Client: The target is a PIN domain-containing protein from Archaea, or possibly one domain of it: METHWVGNCEVNVVKVLVDTNFLLAPFSLGLDLFSELDRVIVAKYEVVVLDCVLRELKELARRGGKIGRMARSALELVDRANVKFCSFSCGGVDESILNYAKKVERCVVATNDRELRRKLREAGVAVVFLRQEDHLALDGEVL

The starting binder is: DELERYLRRFRRIARRARRRGTAVGRRFLLYFDIFVIALAQGDAELSRVMVRLLKRAARELRAEEAAQ

Structure prediction before any mutation:
């Protein structure tokens, strides 16, 4: 039996949807976001940034002080990393994340917001979250 | 100074990462670029955070190289 789909799978890429605070973590905590995602998501994945998240990050980047500096660094990260951008909006940022994740197959959401995590898990969406400001953990399964 | 020594060290590693062309190498290069920007802006606090990140990323690159 030598049946191969060209390239292993046609489109079998997990969509990792990140919120704004996850994009700040490398610069606030020294967390290697991509190394940690590789560790907890044992599948091929791509990072997705909704345009509402990008707008929120740009708004933060206009501020002075530490938060502004971290946000500008996060914008550099987004600009230089091979992330996917998606124009999707449904109310506020949290609502947009939740509704995107419910509509897209093989979606995982990276968020530290406990209420958003609860809603995502109730919807059957796996969540990557930050444990003890130190490492990432996965709540749920990536199928 | 300490940050200048790290810059020289990470620049050498960045050249290796660029030649390898792997995902781990590209992540190192991404953090390296941000480190250079932080240094140019005189942001010592961010520069030191980036040193911690780059040390971790360098270890991952070395582990990848050793596995080849």
């Amino acid at each position: 039996m030598e049946t191969h789909w060209v390239g292993n799978c046609e489109v079998n890429v997990v969509k990792v949807l990140v919120d704004t605070n996850f994009l700040l973590a490398p610069f606030s905590l020294g967390l290697d976001l991509f190394s940690e995602l590789d560790r907890v998501i044992v599948a091929k994945y791509e990072v997705v940034v909704l345009d509402c998240v990008l707008r929120e990050l740009k708004e933060l980047a206009r501020r002075g002080g530490k938060i502004g500096r971290m946000a500008r660094s996060a914008l550099e990260l987004v600009d230089r990393a091979n992330v996917k951008f998606c124009s999707f909006s449904c109310g506020g940022v949290d609502e947009s994340i939740l509704n995107y994740a419910k509509k897209v197959e093989r979606c995982v959401v990276a968020t530290n917001d406990r209420e958003l995590r609860r809603k995502l898990r109730e919807a059957g969406v796996a969540v990557v979250f930050l444990r003890q400001e130190d490492h990432l953990a996965l709540d749920g399964e990536v199928l | 100074d300490e940050l200048e020594r790290y810059l020289r060290r990470f620049r050498r590693i960045a050249r290796r990462a660029r030649r390898r062309g792997t995902a781990v190498g590209r992540r190192f290069l991404l953090y390296f670029d941000i480190f250079v920007i932080a240094l140019a802006q005189g942001d010592a606090e961010l520069s030191r955070v980036m040193v911690r990140l780059l040390k971790r990323a360098a270890r991952e690159l070395r582990a990848e190289e050793a596995a080849q």

Consultant: Every structure here is computed rather than measured, and so is every verdict on whether binding rises, falls or holds steady.

Client: How would binding shift if the binder took on histidine in place of Tyr31?

Consultant: It would probably strengthen. On helix 2, Tyr31 packs against the target's Asp32 and hydrogen-bonds to it, whereas histidine only grazes target Asp32 and Leu77. Binder Arg27 now reaches target Ser35, and binder Leu30 trades target Ala81 for Phe34. The smaller ring may let these neighbours settle better. This variant becomes the parent, the design on which further mutations are made.

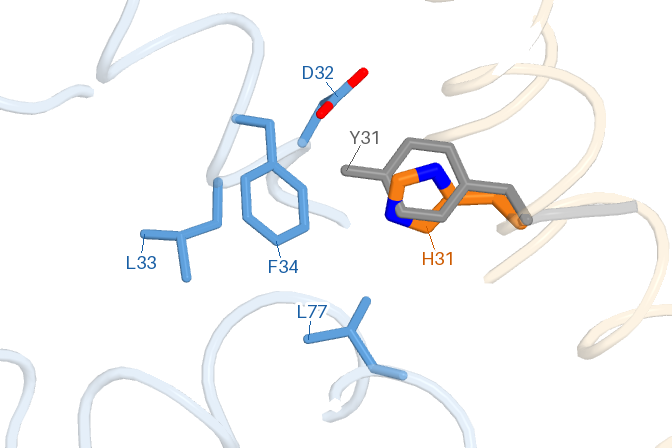
Histidine (orange) in place of Tyr31 (gray), with target Asp32, Phe34 and Leu77 in blue. The close-ups each come from a single predicted structure, whose polar contacts are dashed; only those that persist from model to model count as bonds in the text.

Client: With arginine in place of Glu45, does the variant still hold onto the target as well as before?

Consultant: No, it is predicted to hold on far less well. Glu45, on helix 3, forms a salt bridge with the target's Lys66, and the variant finds no reliable docking position. Arginine would put a positive charge beside target Lys66 and Arg69, plausibly turning attraction into repulsion. The parent keeps Glu45.

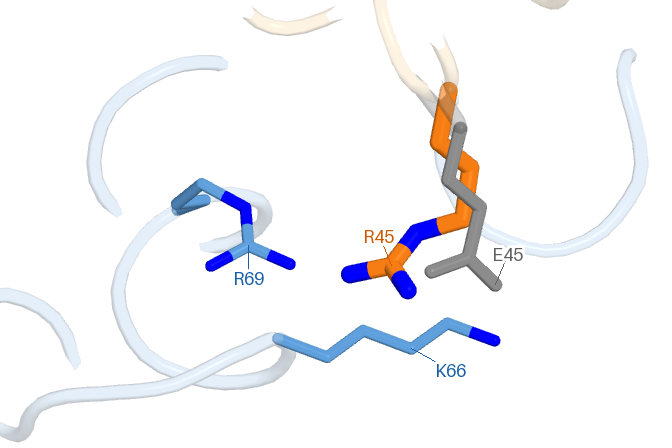
Arginine in place of Glu45, with target Lys66 and Arg69.

Client: What consequence does alanine in place of Val49 have for binding?

Consultant: Predicted binding becomes much weaker. Val49, on helix 3, rests against the ring of the target's Phe27, and with alanine no convincing complex emerges. Losing valine's branches probably leaves a gap in the hydrophobic packing around that ring. Valine stays.

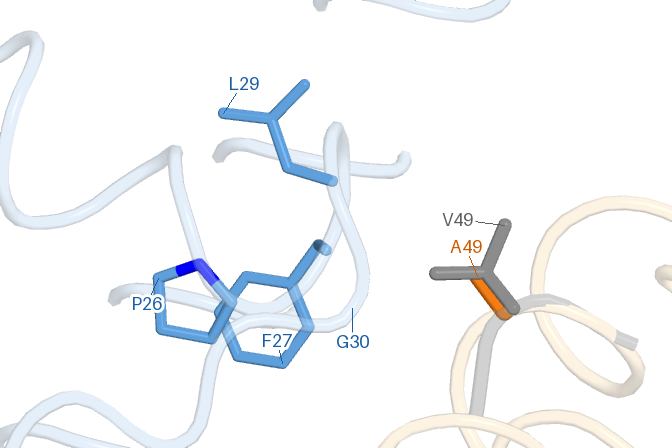
Alanine in place of Val49, with target Pro26, Phe27, Leu29 and Gly30.

Client: How would binding respond to valine in place of Ile34?

Consultant: It would likely weaken sharply. From helix 2, Ile34 lies against the target's Phe27, Glu76 and Leu77. Valine is only one carbon smaller, yet the variant cannot be placed on the target with confidence. That suggests a close fit that depends on isoleucine's shape, so the parent retains it.

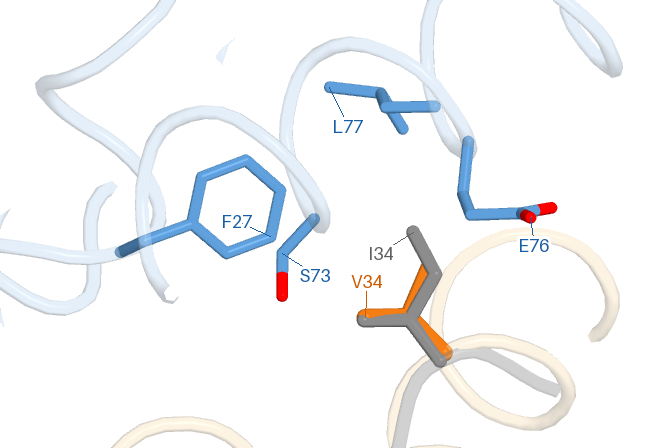
Valine in place of Ile34, with target Phe27, Ser73, Glu76 and Leu77.

Client: Does a variant with tryptophan in place of Arg27, phenylalanine in place of Leu46 and histidine in place of Leu53 hold on as well as the parent?

Consultant: No, its expected grip is far poorer, and its placement is uncertain. In the parent, Arg27 on helix 2 touches target Phe34 and Ser35 and forms a salt bridge with Asp38. On helix 3, Leu46 meets target Phe27, while Leu53 nestles against target Pro26, Gly30, Leu31 and Asp32. The rings remove a charge pair and could crowd the interface, but no single mutation can be blamed. None is kept.

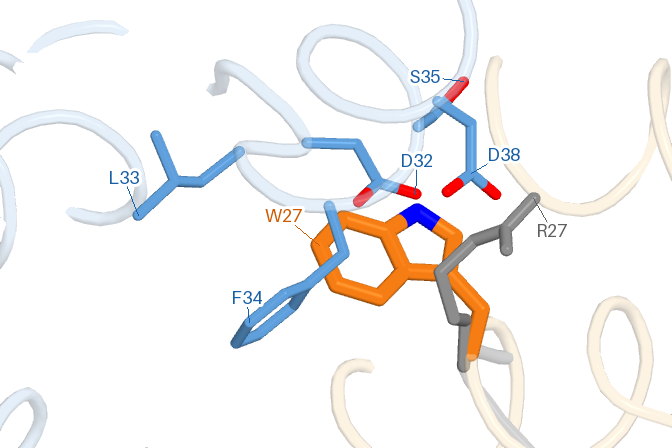
Tryptophan in place of Arg27, with the variant laid onto the parent's pose near target Phe34, Ser35 and Asp38.

Client: What does serine in place of Thr22 do to binding?

Consultant: Essentially nothing, by prediction. This position sits in a binder loop, where neither side chain makes lasting contact with the target. Both are small and carry a hydroxyl, so little changes chemically. With no clear gain, threonine remains.

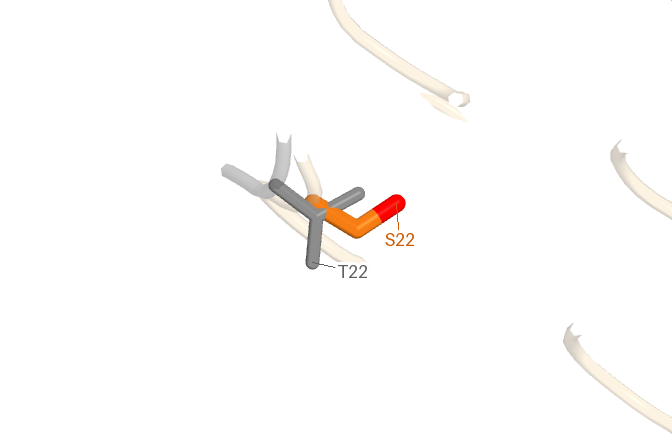
Serine in place of Thr22, with no target residue near enough to show.

Client: How would binding shift with tryptophan in place of Leu30, tyrosine in place of His31 and tryptophan in place of Ile34?

Consultant: It would probably fall steeply. All three lie on helix 2. Leu30 fits against the target's Phe34, Leu77 and Arg80, His31 brushes target Asp32 and Leu77, and Ile34 contacts target Phe27, Glu76 and Leu77. The variant has no dependable binding arrangement. So much extra bulk around target Leu77 may hold the helix away, though the mutations' shares cannot be separated here. The parent stands.

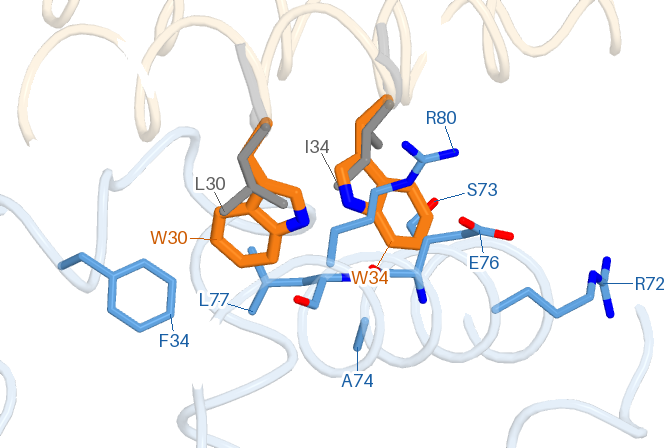
Tryptophans in place of Leu30 and Ile34, with the variant laid onto the parent's pose near target Phe34, Glu76, Leu77 and Arg80.

Client: With lysine in place of Arg27, does the binder hold on as well?

Consultant: No, it is modelled as holding on much less well. Arg27 pairs with the target's Asp38 while lying against Phe34 and Ser35, and the lysine variant yields no trustworthy complex. Positive charge alone is evidently insufficient. Arginine's longer reach and flat tip, able to donate several hydrogen bonds, may be what suits this site. Arginine stays.

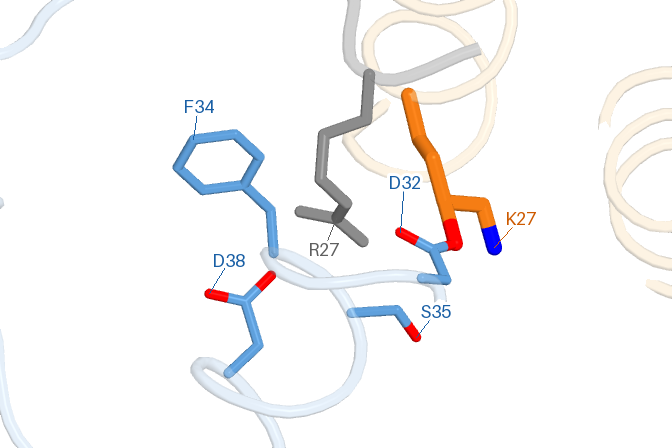
Lysine in place of Arg27, with target Asp32, Phe34, Ser35 and Asp38.

Client: What consequence does tryptophan in place of Leu30 have on its own?

Consultant: Computed binding becomes far weaker. Leucine's packing against target Phe34, Leu77 and Arg80 gives way to a complex too uncertain to interpret. The double ring is probably too large for the space. This mutation is therefore damaging even without its earlier companions, and it is dropped.

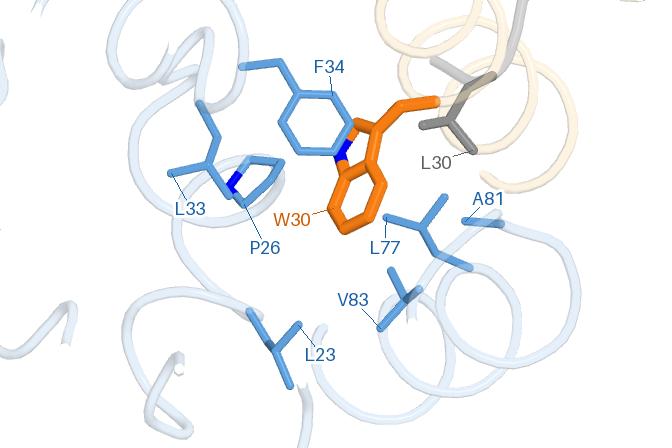
Tryptophan in place of Leu30, with target Pro26, Phe34, Leu77 and Ala81.

Client: How would binding change with methionine in place of Leu53?

Consultant: It would likely weaken a great deal. Leu53 sits against the target's Pro26 and the loop formed by Gly30, Leu31 and Asp32. Methionine is similarly sized and hydrophobic, but the variant does not dock convincingly. Leucine's compact, branched shape may fit this surface better than a flexible chain does. The parent keeps it.

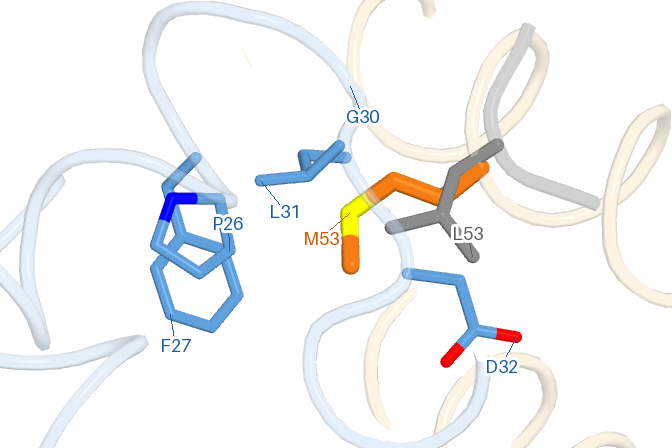
Methionine in place of Leu53, with target Pro26, Gly30, Leu31 and Asp32.

Client: Does a variant with arginine in place of Glu4, alanine in place of Val36 and tyrosine in place of Leu39 still hold on as well?

Consultant: Yes, and even better, according to the prediction. Position 4 is on helix 1 and the others are on helix 2. None touches the target consistently before or after, so contacts do not explain the gain. An effect on the binder's own fold or charge is possible, but no one mutation can be credited. All three pass into the new parent.

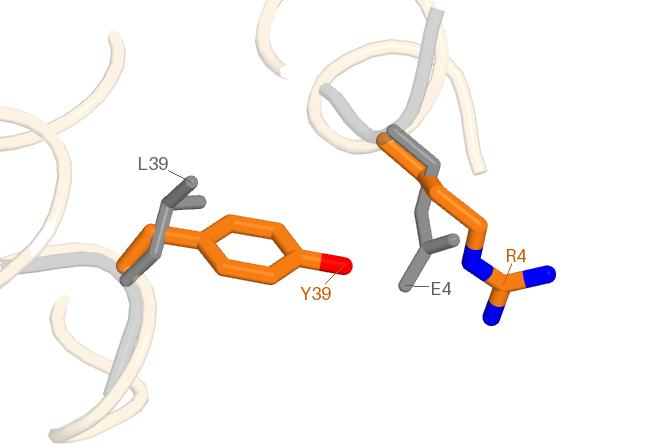
Arginine in place of Glu4 and tyrosine in place of Leu39, with no target residue near enough to show.

Client: What effect does leucine in place of Ala38 have?

Consultant: Predicted binding becomes stronger. Ala38, on helix 2, has no persistent target contact, and leucine only just reaches the target's Ser73. Nearby, binder Leu46 moves from target Phe27 to Arg69 and Met70, and binder Leu30 regains target Ala81. The larger side chain may help indirectly, by adjusting how its neighbours pack. This variant is now the parent.

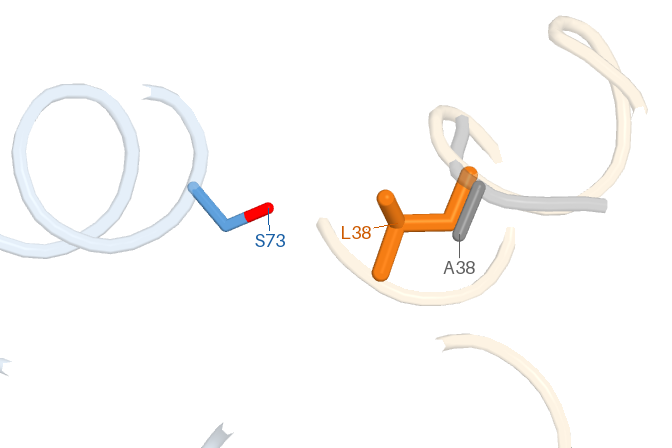
Leucine in place of Ala38, with target Ser73.

Client: How would binding shift if the binder took on arginine in place of Leu53?

Consultant: It would probably weaken greatly. Arginine forms a salt bridge with the target's Asp32 and a hydrogen bond to the backbone of Gly30, but gives up leucine's packing on Pro26 and Leu31. The binder shifts: its His31 gains hydrogen bonds to target Asp32 and Ser35, while its Leu30 loses target Leu77 and Arg80. The new polar contacts apparently cannot repay the lost packing. Leucine stays.

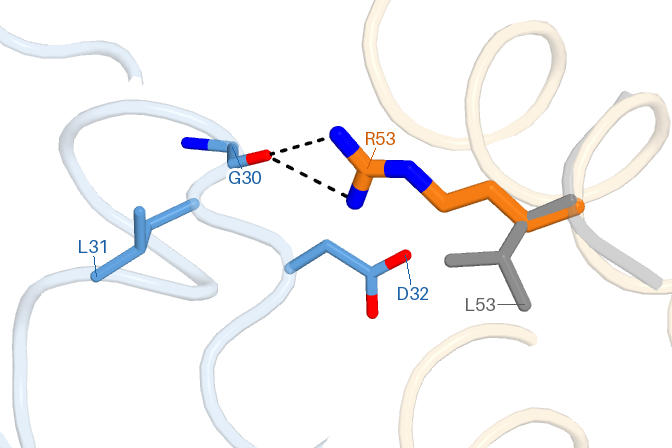
Arginine in place of Leu53, with the parent laid onto the new pose near target Gly30, Leu31 and Asp32.

Client: With tyrosine in place of Arg27, does the variant hold on as well as before?

Consultant: No, it is expected to hold on far less well. Tyrosine still lies against target Phe34 and Ser35, and it hydrogen-bonds to Asp38, but the salt bridge is gone. Taken with the lysine result, this suggests that the site needs both arginine's charge and its geometry. The parent is unchanged.

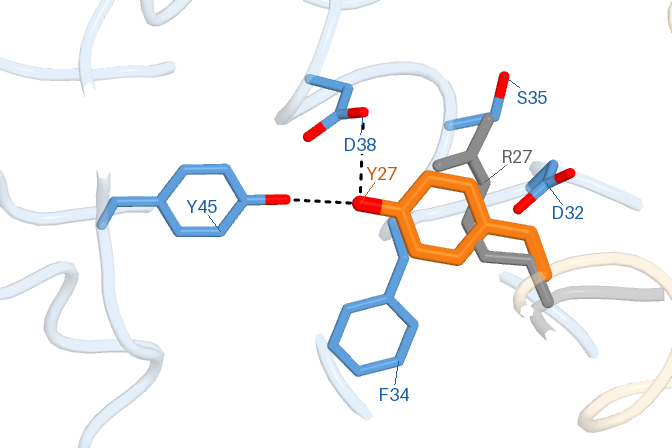
Tyrosine in place of Arg27, with target Phe34, Ser35 and Asp38.

Client: What consequence does tryptophan in place of Asp43 have?

Consultant: Modelled binding becomes weaker. Asp43, in the loop between helices 2 and 3, forms a salt bridge with the target's Arg69. Tryptophan spreads over target Gly65, Lys66 and Arg69, and binder Gln41 gains a hydrogen bond to that arginine. However, binder Glu45 also loses its salt bridge to it. This positive patch seems to prefer charge pairing to added surface, so aspartate remains.

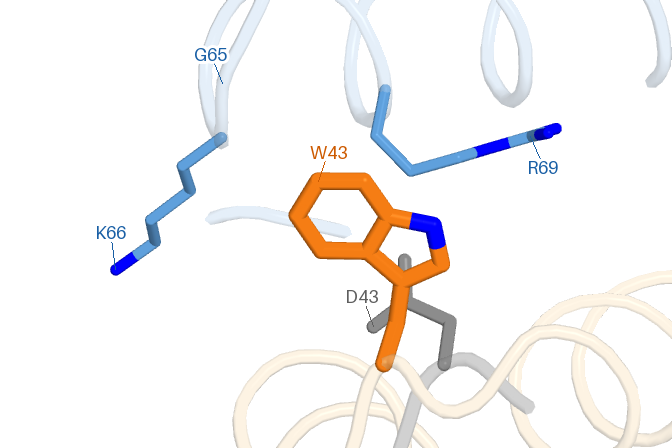
Tryptophan in place of Asp43, with target Gly65, Lys66 and Arg69.

Client: How would binding respond to tyrosine in place of Asp33?

Consultant: It would probably not shift appreciably. On helix 2, Asp33 makes a salt bridge with the target's Arg80. Tyrosine instead packs against that arginine and hydrogen-bonds to it, which may be a roughly even exchange. The parent keeps aspartate.

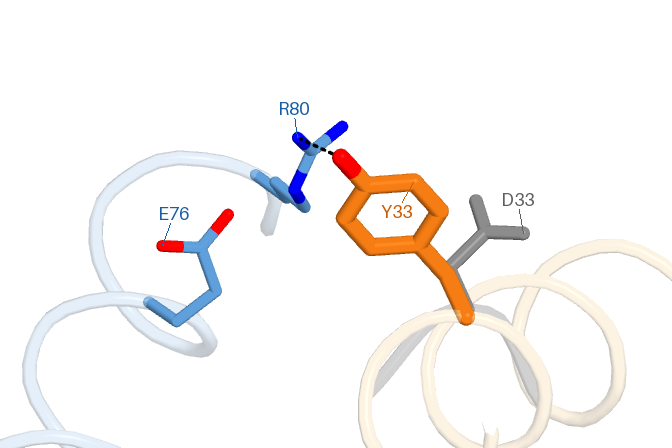
Tyrosine in place of Asp33, with target Glu76 and Arg80.

Client: With glycine in place of Leu30, does the binder still hold on as well?

Consultant: No, its predicted hold is much weaker. Leucine fills the space among target Phe34, Leu77, Arg80 and Ala81, whereas glycine scarcely reaches Arg80. New contacts from binder Ile34 to target Arg80 and binder Arg56 to target Glu36 do not compensate. Glycine probably leaves a cavity and may also loosen the helix. Since tryptophan fares badly too, a medium-sized side chain seems to suit this site. Leucine is retained.

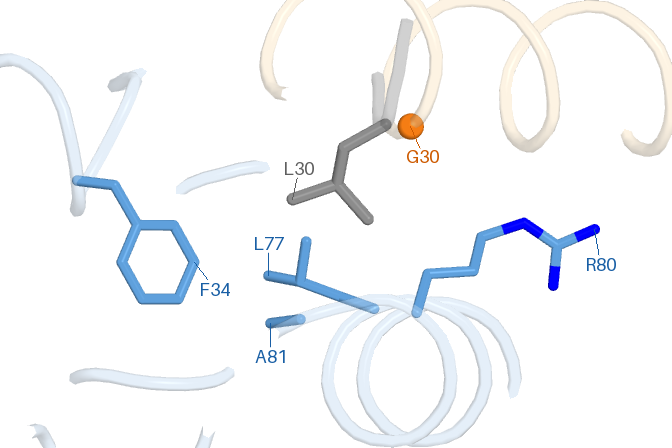
Glycine in place of Leu30, with target Phe34, Leu77, Arg80 and Ala81.

Client: What does arginine in place of Ile37 do to binding?

Consultant: Computed binding is about the same. Ile37, on helix 2, leans on the target's Glu76. Arginine forms a salt bridge with it and a hydrogen bond to target Ser73. Other contacts come and go: binder Val49 gains target Leu29, for instance, while binder Leu30 loses target Phe34. Gains and losses appear to cancel, and isoleucine stays.

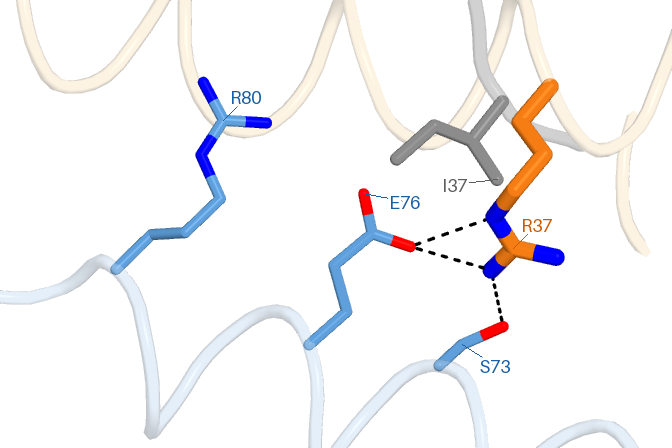
Arginine in place of Ile37, with target Ser73, Glu76 and Arg80.

Client: How would binding shift with valine in place of Glu45, tyrosine in place of Leu46 and tryptophan in place of Leu53?

Consultant: It would likely drop sharply, with no credible docking arrangement. Valine cannot make Glu45's salt bridges to target Lys66 and Arg69. Tyrosine adds bulk where Leu46 meets target Arg69 and Met70, as does tryptophan where Leu53 meets target Pro26 and the nearby loop. Any of these could contribute, and none is carried forward.

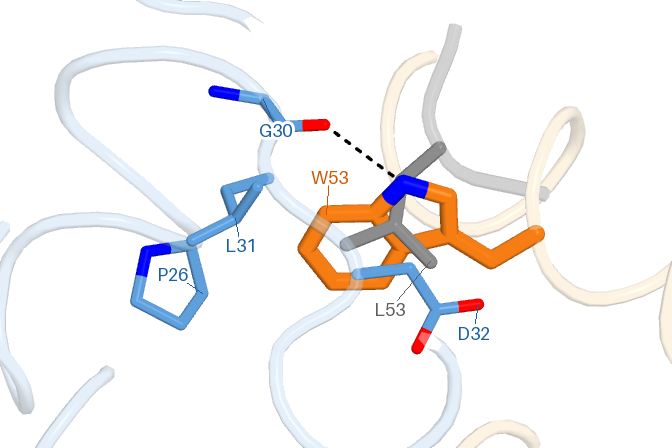
Tryptophan in place of Leu53, with target Pro26, Gly30, Leu31 and Asp32.

Client: Which design comes out best overall?

Consultant: It is the current parent, carrying Arg4, His31, Ala36, Leu38 and Tyr39. It is predicted to bind far better than the starting binder, with a confidently modelled interface: DELRRYLRRFRRIARRARRRGTAVGRRFLLHFDIFAILYAQGDAELSRVMVRLLKRAARELRAEEAAQ

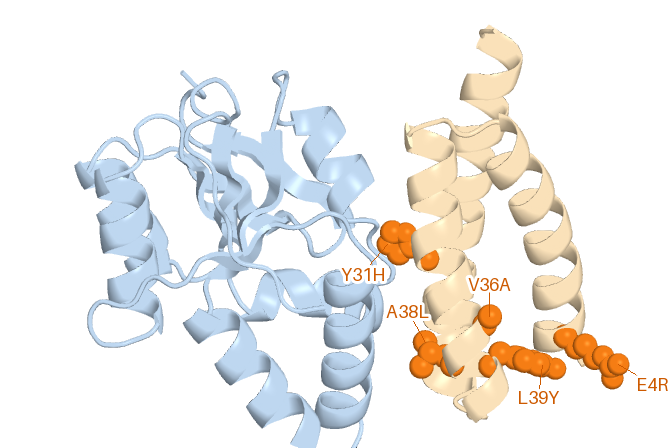
The final complex, with the target in pale blue, the binder in pale orange and side chains that differ from the start as orange spheres.

Client: What does this target want from a binder?

Consultant: The predictions favor closely fitted, medium-sized hydrophobic side chains on helices 2 and 3. Binder Leu30 lies against target Phe34, Leu77 and Ala81. Binder Ile34, Val49 and Met50 gather around target Phe27, binder Leu53 covers target Pro26 and the adjoining loop, and binder Leu46 meets target Arg69 and Met70.

Around this core they favor matched charges: arginine specifically at binder position 27, facing target Asp38, and acidic residues at binder positions 43 and 45, facing target Arg69 and Lys66. Binder positions 33 and 37 tolerate the alternatives tried. The predicted gains come from positions with little or no target contact in the final design, including histidine at 31 and leucine at 38.

The predictions argue against shrinking the core side chains, crowding them with large rings, trading their packing for polar contacts, or removing or reversing the acidic charges that face target Lys66 and Arg69. At binder positions 27, 34 and 53, even a chemically similar substitute is expected to cost much of the binding.